A cysteine sits in the middle of this binding site, on a helix among alanines and phenylalanines, with charged side chains around the rim of the patch. It belongs to the target, a bacterial DUF1851 domain-containing protein, and the starting design was an 85-residue helical minibinder. Nothing here was measured: every structure and every effect on binding is a computed prediction.

Target sequence: MEEDEDFALFIESFGEATEHDPVPETSFSKWTGILPESLLSYWRRDGWANYGNGRLWTVNPEDYDGLMRAWLAGTPFTQIDTYHVFARSGFGRLYLCGEASGAGLNIDPVSSEVFALQNCLRPKSLARQDGGIKAFFACAELDDFDLMDGDEELLFDRAVNTCGNLLADEMFGFEPALVCGGEITIENVRKLKIQPHLHMLREFATPAFPRYAIDVKPLARK

Starting binder: MKRKELKKLAEDAIDNLIYKLDNPFPREEGKEIVEALVDNGDPTVFRRQVFRFLRDNGKDPSHEIRAEVYLEFSDLLEDVKDRRR

The two are predicted to dock like this:
Amino acid sequence: MEEDEDFALFIESFGEATEHDPVPETSFSKWTGILPESLLSYWRRDGWANYGNGRLWTVNPEDYDGLMRAWLAGTPFTQIDTYHVFARSGFGRLYLCGEASGAGLNIDPVSSEVFALQNCLRPKSLARQDGGIKAFFACAELDDFDLMDGDEELLFDRAVNTCGNLLADEMFGFEPALVCGGEITIENVRKLKIQPHLHMLREFATPAFPRYAIDVKPLARK
Amino acid sequence: MKRKELKKLAEDAIDNLIYKLDNPFPREEGKEIVEALVDNGDPTVFRRQVFRFLRDNGKDPSHEIRAEVYLEFSDLLEDVKDRRR
């Protein structure tokens, strides 16, 4: 299959996937017509995969349904769309794709936030949702999936050197967690199991909602 | 499709970009990016010019904002191509 130009830009920046979990045909059958075709094509290319040495992972959305529901419970987002996790970072940020609205809702467990640009919450055509997935990957840079410490120095490579490489079920988290008074510093970084850790963080705090401008004009194309 | 309609769509996309970015970047530079996109029809040139425009105006936009800007201008380019068929 010919690689699209947008994903090629992503690969140019991140390198080829280093781990591949082949996607079964039952998953393609389930998600065809629900998730954007570009995302499904990336699953066919690489499977559920690791990019940037653990910085960004494409994931089986079914594995993250419970976690996502826990983080969105009690928020207004449950009344806006039906969401699915399609990617996660090495520090546990979750990237969600709405069935009507496409990509753009994010869960940041480190800061205990759920956020989106206002335009990302509105219904979109399938073609526009497809473009949004392509844009997510085409515009990604390594540092987007990293964190800076108090000295404005990047953490991811230092975390790998200190704690070892991430497996598909692992993340780098902080002990103590920020919600418990912890700091973003290499001394606090731990390699943790992503599912139980993110469930635990949700129990410690109710997430804050988006800080971006919420009064965004709709696109005039309609 | 008329040239006036193409320009209107480009201007609407630029206005949406300005509004979302909550920044006072010059409207003239945004129009130059869109006009270059229409003249060249090359998504690679569009991507570089949009990102350079944002960076040159002292912005370090988030991945989310970069993706939205990219999508807006990519979608506009595809609309222009479709209307010329």

The binder's fourth helix lay across the site. Its His63, Arg66 and Tyr70 gathered around that cysteine, the target's Cys139, while its Glu64, Glu72 and Asp75 paired with target arginines. The third helix added Arg47, against the target's Asp6, and Phe51, against Cys139.

## Round 1: N57F

The N57F variant's predicted binding paralleled that of the running best, at this point the starting design. Binder position 57 lies in the loop between the third and fourth helices, and neither asparagine nor phenylalanine kept hold of the target from there. The aromatic ring apparently had no surface to bury itself against, and Asn57 stayed.

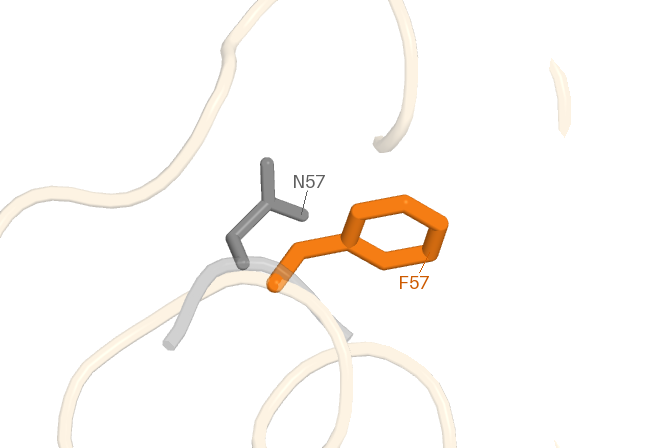
N57F, with no target residue near enough to draw; in the close-ups the old side chain is gray, the new one orange and target residues blue. These views use one predicted model apiece and draw its polar contacts as dashes; the text goes by what most predictions agree on, which may be fewer bonds.

## Round 2: T44R

The predicted verdict on T44R was improved binding. Thr44, early in the binder's third helix, had made no lasting contact, whereas arginine reached the target's Glu12 and formed a salt bridge. This stretch of the target is rich in acidic residues, which probably favored a long, positively charged side chain. The variant became the running best.

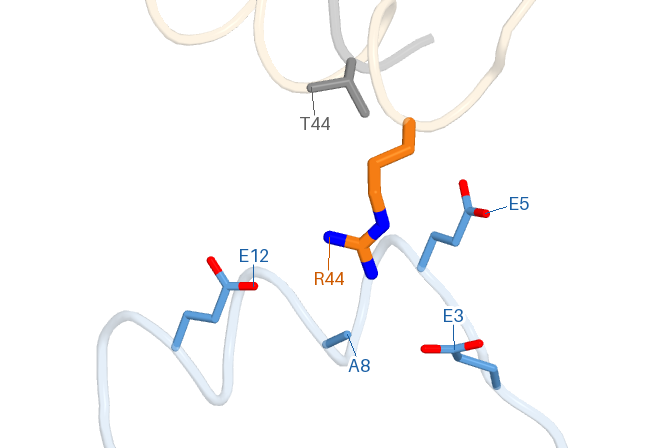
T44R with the target's Glu3, Glu5, Ala8 and Glu12.

## Round 3: D22G, D42S, E64Q

The variant carrying D22G, D42S and E64Q was predicted to bind about as tightly as the running best. The binder's loop positions 22 and 42 were out of contact before and after. In the fourth helix, Glu64 had formed a salt bridge with the target's Arg93 and a hydrogen bond with Asn106. Gln64 gave these up, hydrogen-bonded to the backbone of target Gly104, and added contact with Cys120 while staying against Leu117.

The binder's Arg48 also picked up the target's Leu9 and Glu12, so gains may have offset losses. None of the mutations was kept.

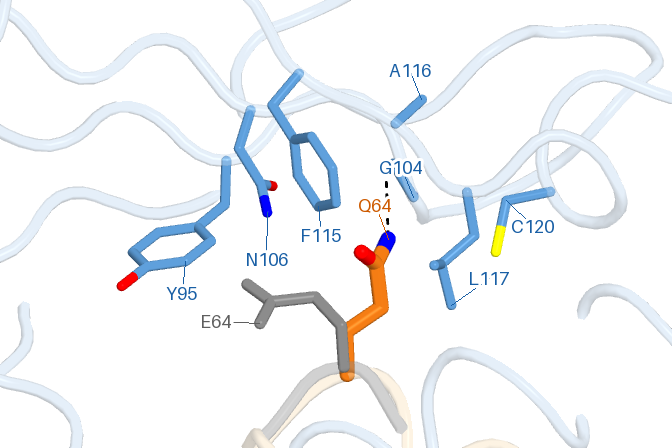
E64Q with target residues including Gly104, Asn106, Leu117 and Cys120.

## Round 4: K20D, F51K, A67V

With K20D, F51K and A67V together, predicted binding appeared enhanced. The richest change in contacts came at binder position 51, in the third helix. Phenylalanine had simply rested against the target's Cys139. Lysine kept that contact, lay along Leu9 and Ala138, and hydrogen-bonded to Ser13 and to the backbones of Leu9, Ala138 and Ala140. Backbone carbonyls make good partners for a lysine amine, and its carbon chain still supplies a nonpolar surface.

The binder's loop residue Lys20 had touched the target's Asn119 but sat near the like charge of Arg122. Aspartate removed that likely repulsion and only grazed target Val216. In the fourth helix, Val67 met the target's Ala135 and Phe136, where alanine had met Ala135 and Cys139.

Elsewhere, the binder's Arg48 engaged the target's Leu9 and Glu12, and its Arg55 reached Glu141 as its Arg66 lost a salt bridge to that residue. No mutation could be credited alone, and all three entered the running best.

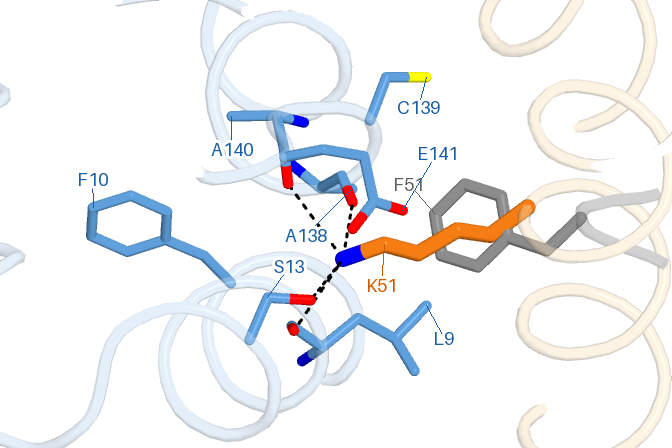
F51K with target residues including Leu9, Ser13, Ala138, Cys139 and Ala140.

## Round 5: R44K, R66Y, Y70V

For R44K, R66Y and Y70V, the predicted outcome was a loss of affinity. The binder's Arg66 had lain against the target's Cys139, hydrogen-bonded to its backbone and formed a salt bridge with Asp144; tyrosine merely brushed the cysteine. One helical turn along, Tyr70 had covered the target's Asp6, Leu9, Ala135, Ala138 and Cys139, with a hydrogen bond to Asp6. The much smaller valine reached only Cys139.

Binder Arg44 was by now only skimming the target's Glu5, and lysine sat more closely against it. The binder moved on the target, its Arg47 losing a salt bridge to Glu5 and its Lys51 letting go of Leu9. The thinner contacts at 66 and 70 were plausible causes, though this round could not separate them. The set was discarded.

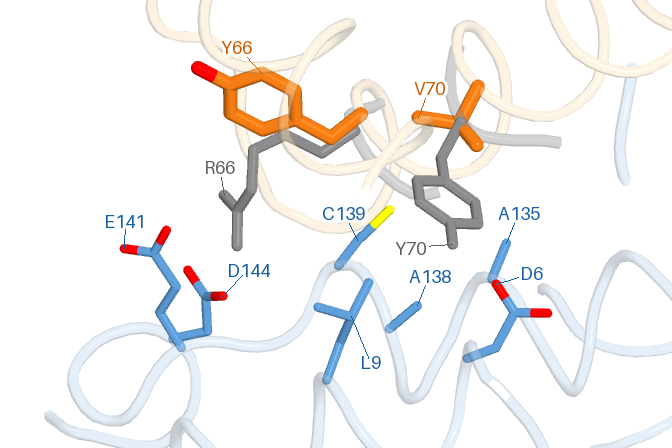
Y70V and R66Y with target residues including Asp6, Leu9, Ala135, Cys139 and Asp144.

## Round 6: R66W

The modelled effect of R66W was unfavorable for binding. Tryptophan still touched the target's Cys139, but the backbone hydrogen bond and the salt bridge to Asp144 were gone. The binder settled differently, and its Lys51 lost the hydrogen bond to the backbone of target Leu9. This lone mutation suggested that bulk against the cysteine could not replace arginine's charged, hydrogen-donating tip. Arg66 was retained.

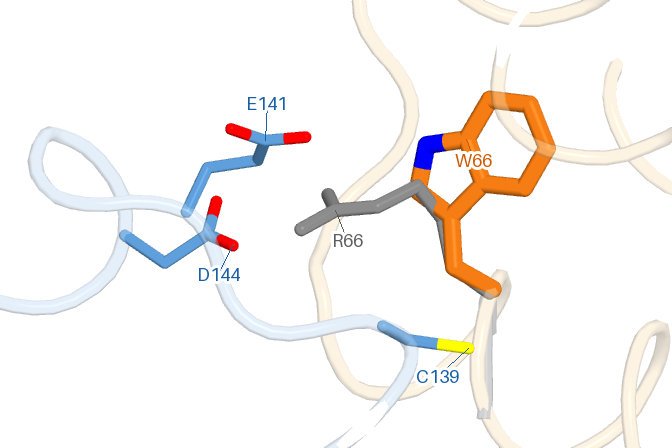
R66W with the target's Cys139, Glu141 and Asp144.

## Round 7: Y70F

The Y70F variant matched the running best in predicted binding. Removing the hydroxyl ended the binder's contact with the target's Asp6, hydrogen bond included, but the ring still covered Leu9, Ala135, Ala138 and Cys139. The value of this position therefore seemed to lie in an aromatic ring filling the nonpolar patch. With nothing gained, Tyr70 stayed.

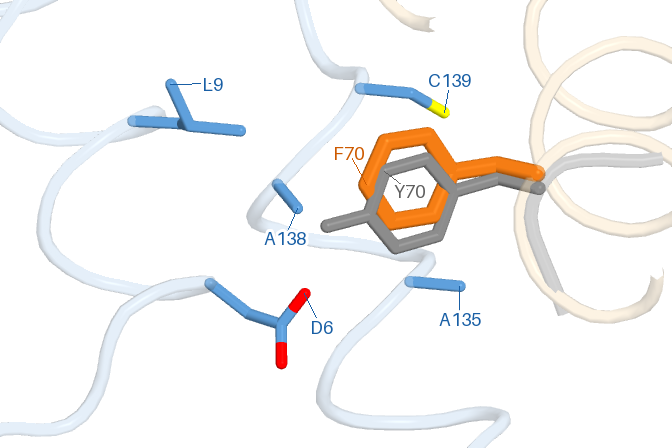
Y70F with the target's Asp6, Leu9, Ala135, Ala138 and Cys139.

## Round 8: D20H, L54H, R66V

The predicted verdict on D20H, L54H and R66V was sharply reduced binding. The binder's His20 gained contact with the target's Asn119 and a hydrogen bond to Arg122. In the third helix, His54 lost the faint touch that leucine had made on target Cys139. Val66 stayed against that cysteine but could supply neither arginine's hydrogen bond nor its salt bridge to Asp144.

As the binder repositioned, its Arg44 found the target's Leu9 and Glu12, while its Arg47 exchanged salt bridges with Glu5 and Asp6 for a hydrogen bond to the Ala138 backbone. Losing Arg66 probably contributed, given round 6, but the size of the drop could not be pinned on one mutation. All were dropped.

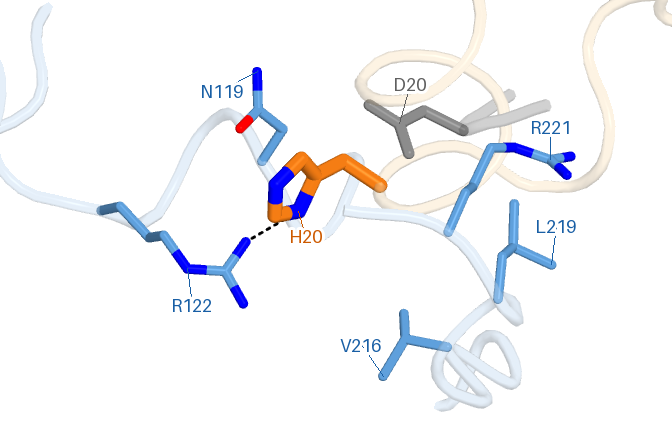
D20H with target residues including Asn119, Arg122 and Val216.

## Round 9: D20Q

The D20Q variant was expected to bind about as tightly as the running best. Like aspartate, glutamine in this binder loop only grazed the target's Val216, adding a light touch on Leu219. The binder's Arg55 lost a salt bridge to target Glu141 with no evident cost. A negative charge at position 20 thus seemed unnecessary, although Asp20 remained.

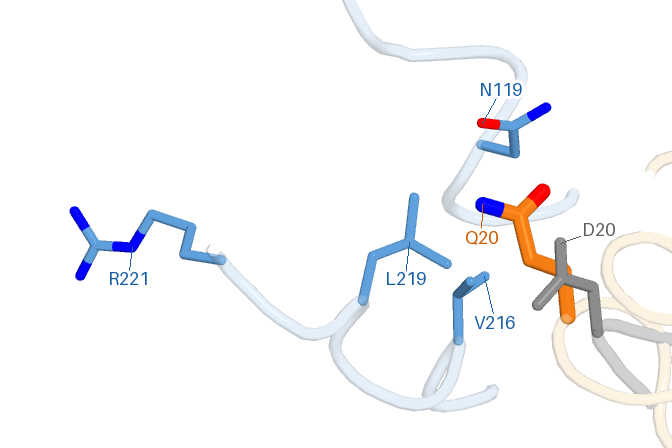
D20Q with the target's Asn119, Val216, Leu219 and Arg221.

## Round 10: D75G

In the presence of D75G, predicted binding appeared unaffected. Asp75, in the binder's fourth helix, had formed a salt bridge with the target's Arg128, and glycine made no contact. The binder's Glu72 also paired with that arginine, which may have made the aspartate dispensable. The running best kept Asp75.

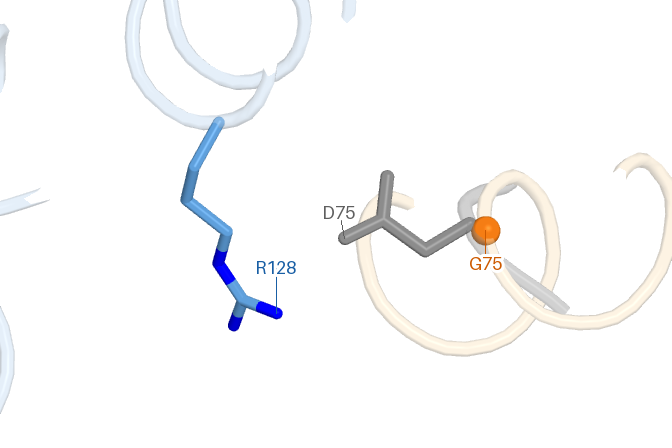
D75G with the target's Arg128.

## Round 11: E68Q

For E68Q, the prediction was no change in affinity. Both side chains hydrogen-bonded from the binder's fourth helix to the target's Asn119 and lay against Cys120. An amide can make such a bond much as a carboxylate does, so shape and polarity seemed to count here more than charge. The mutation was not adopted.

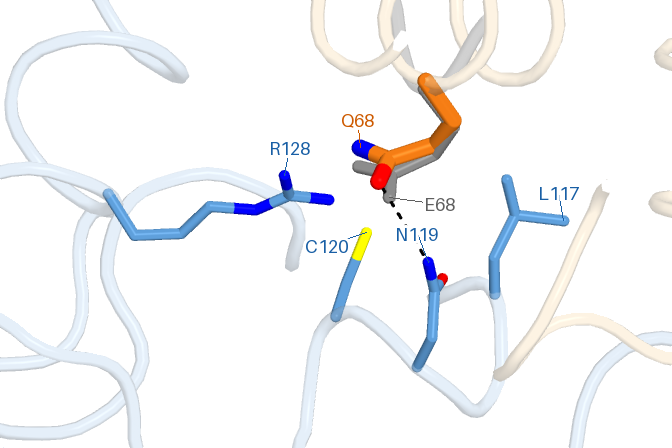
E68Q with the target's Leu117, Asn119, Cys120 and Arg128.

## Round 12: E72Q

The computed effect of E72Q was unfavorable for binding. The binder's Glu72 had formed a salt bridge with the target's Arg128. Glutamine instead hydrogen-bonded to the backbones of Lys217 and Leu219 and rested against Pro218 and Leu219, near the end of the target chain. The binder's placement changed too, and its Glu68 met target Val216.

The new contacts apparently did not repay the lost charge pair. Set beside round 10, this suggested that Glu72 was the more important partner for Arg128, and it stayed.

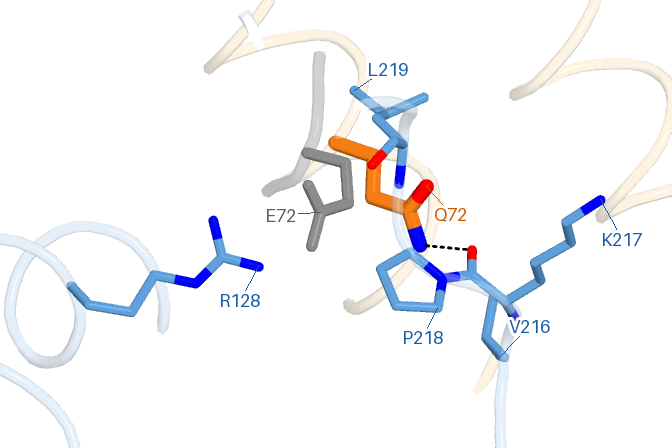
E72Q with target residues including Arg128, Lys217, Pro218 and Leu219.

## Round 13: R47Q, R66E, E72W

The variant with R47Q, R66E and E72W fell far short of the running best in predicted binding. The binder's Arg47 had paired with the target's Glu5 and Asp6, and its Glu72 with Arg128; neither replacement held any contact. Glu66 still touched target Cys139 but brought a negative charge to a position that had paired with Asp144.

The binder shifted, its Arg48 losing the target's Glu12 and its Lys51 losing Leu9. The changes at 66 and 72 echoed earlier losses, so the separate cost of R47Q remained unknown. Nothing was carried forward.

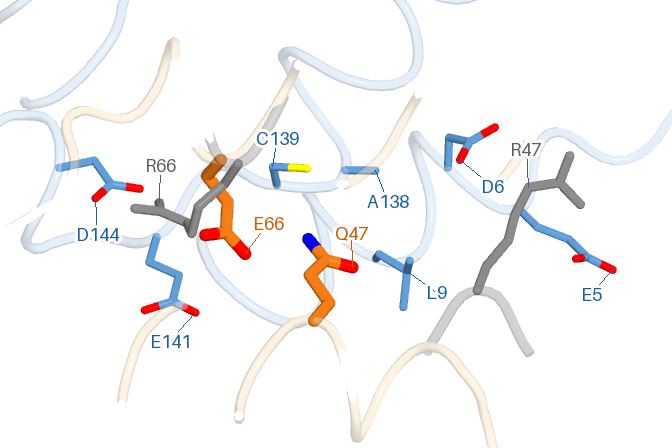
R66E and R47Q with target residues including Glu5, Asp6, Cys139 and Asp144.

## Round 14: P43A

The predicted verdict on P43A was greatly improved binding. Pro43, at the start of the binder's third helix, had been out of contact, and alanine only brushed the target's Glu5. The binder's Val67 also gained contact with target Cys139. These small changes did not explain so large an effect. Removing the rigid proline may have let the helix seat better, but that was conjecture. The variant became the running best.

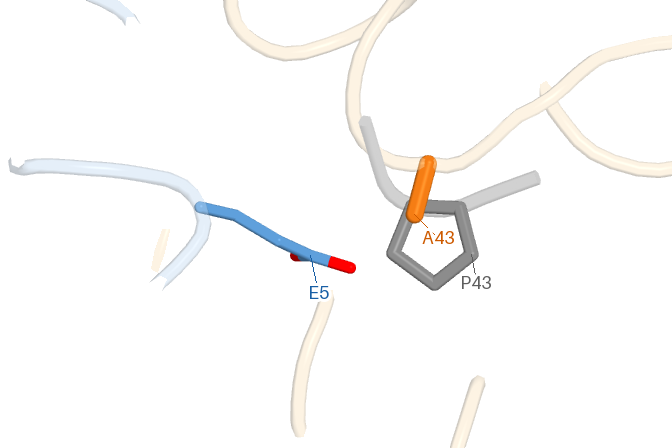
P43A with the target's Glu5.

## Round 15: G58V

The G58V variant was predicted to bind far less tightly than the running best. Neither residue at this binder loop position held contact with the target, yet the binder's Lys51 came away from the target's Leu9 and Ala138, and its Asp20 from Gln118. Glycine allows backbone angles that valine resists, so the mutation may have strained the turn between the two contacting helices. Gly58 was kept.

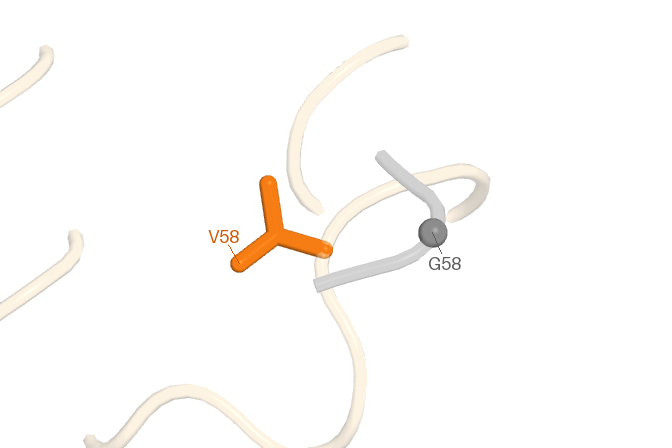
G58V, with the old binder laid onto the new pose and no target residue close enough to draw.

## The final design

The best design overall came from round 14 and carried K20D, P43A, T44R, F51K and A67V. It was predicted to bind far better than the start, with a confidently modelled interface.

Final binder: MKRKELKKLAEDAIDNLIYDLDNPFPREEGKEIVEALVDNGDARVFRRQVKRFLRDNGKDPSHEIRVEVYLEFSDLLEDVKDRRR

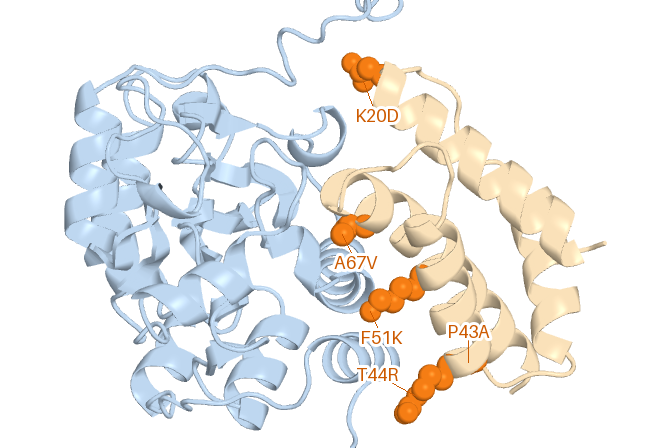
The final complex, with the target pale blue, the binder pale orange and side chains that differ from the start as orange spheres.

## What the predictions favored

Around the target's Cys139, the predictions favored arginine at binder position 66, reaching Asp144, and an aromatic ring at 70, either tyrosine or phenylalanine. Lys51 and Val67 fitted beside them, though they arrived together and were never tested singly. The binder's His63 also lay on this patch but was not varied.

At the rim, the predictions favored complementary charge: glutamate at binder position 72 for the target's Arg128, and arginine at 44 near the acidic stretch of Glu5, Asp6 and Glu12, where the binder's Arg47 and Arg48 formed the final salt bridges. Charge seemed optional at binder positions 20, 68 and 75.

Positions with little or no contact mattered too, with alanine strongly preferred to proline at binder position 43 and glycine to valine at 58. The changes to avoid, by these predictions, were replacing Arg66, neutralizing Glu72, putting a branched residue in place of Gly58 and, less certainly, shrinking the ring at 70.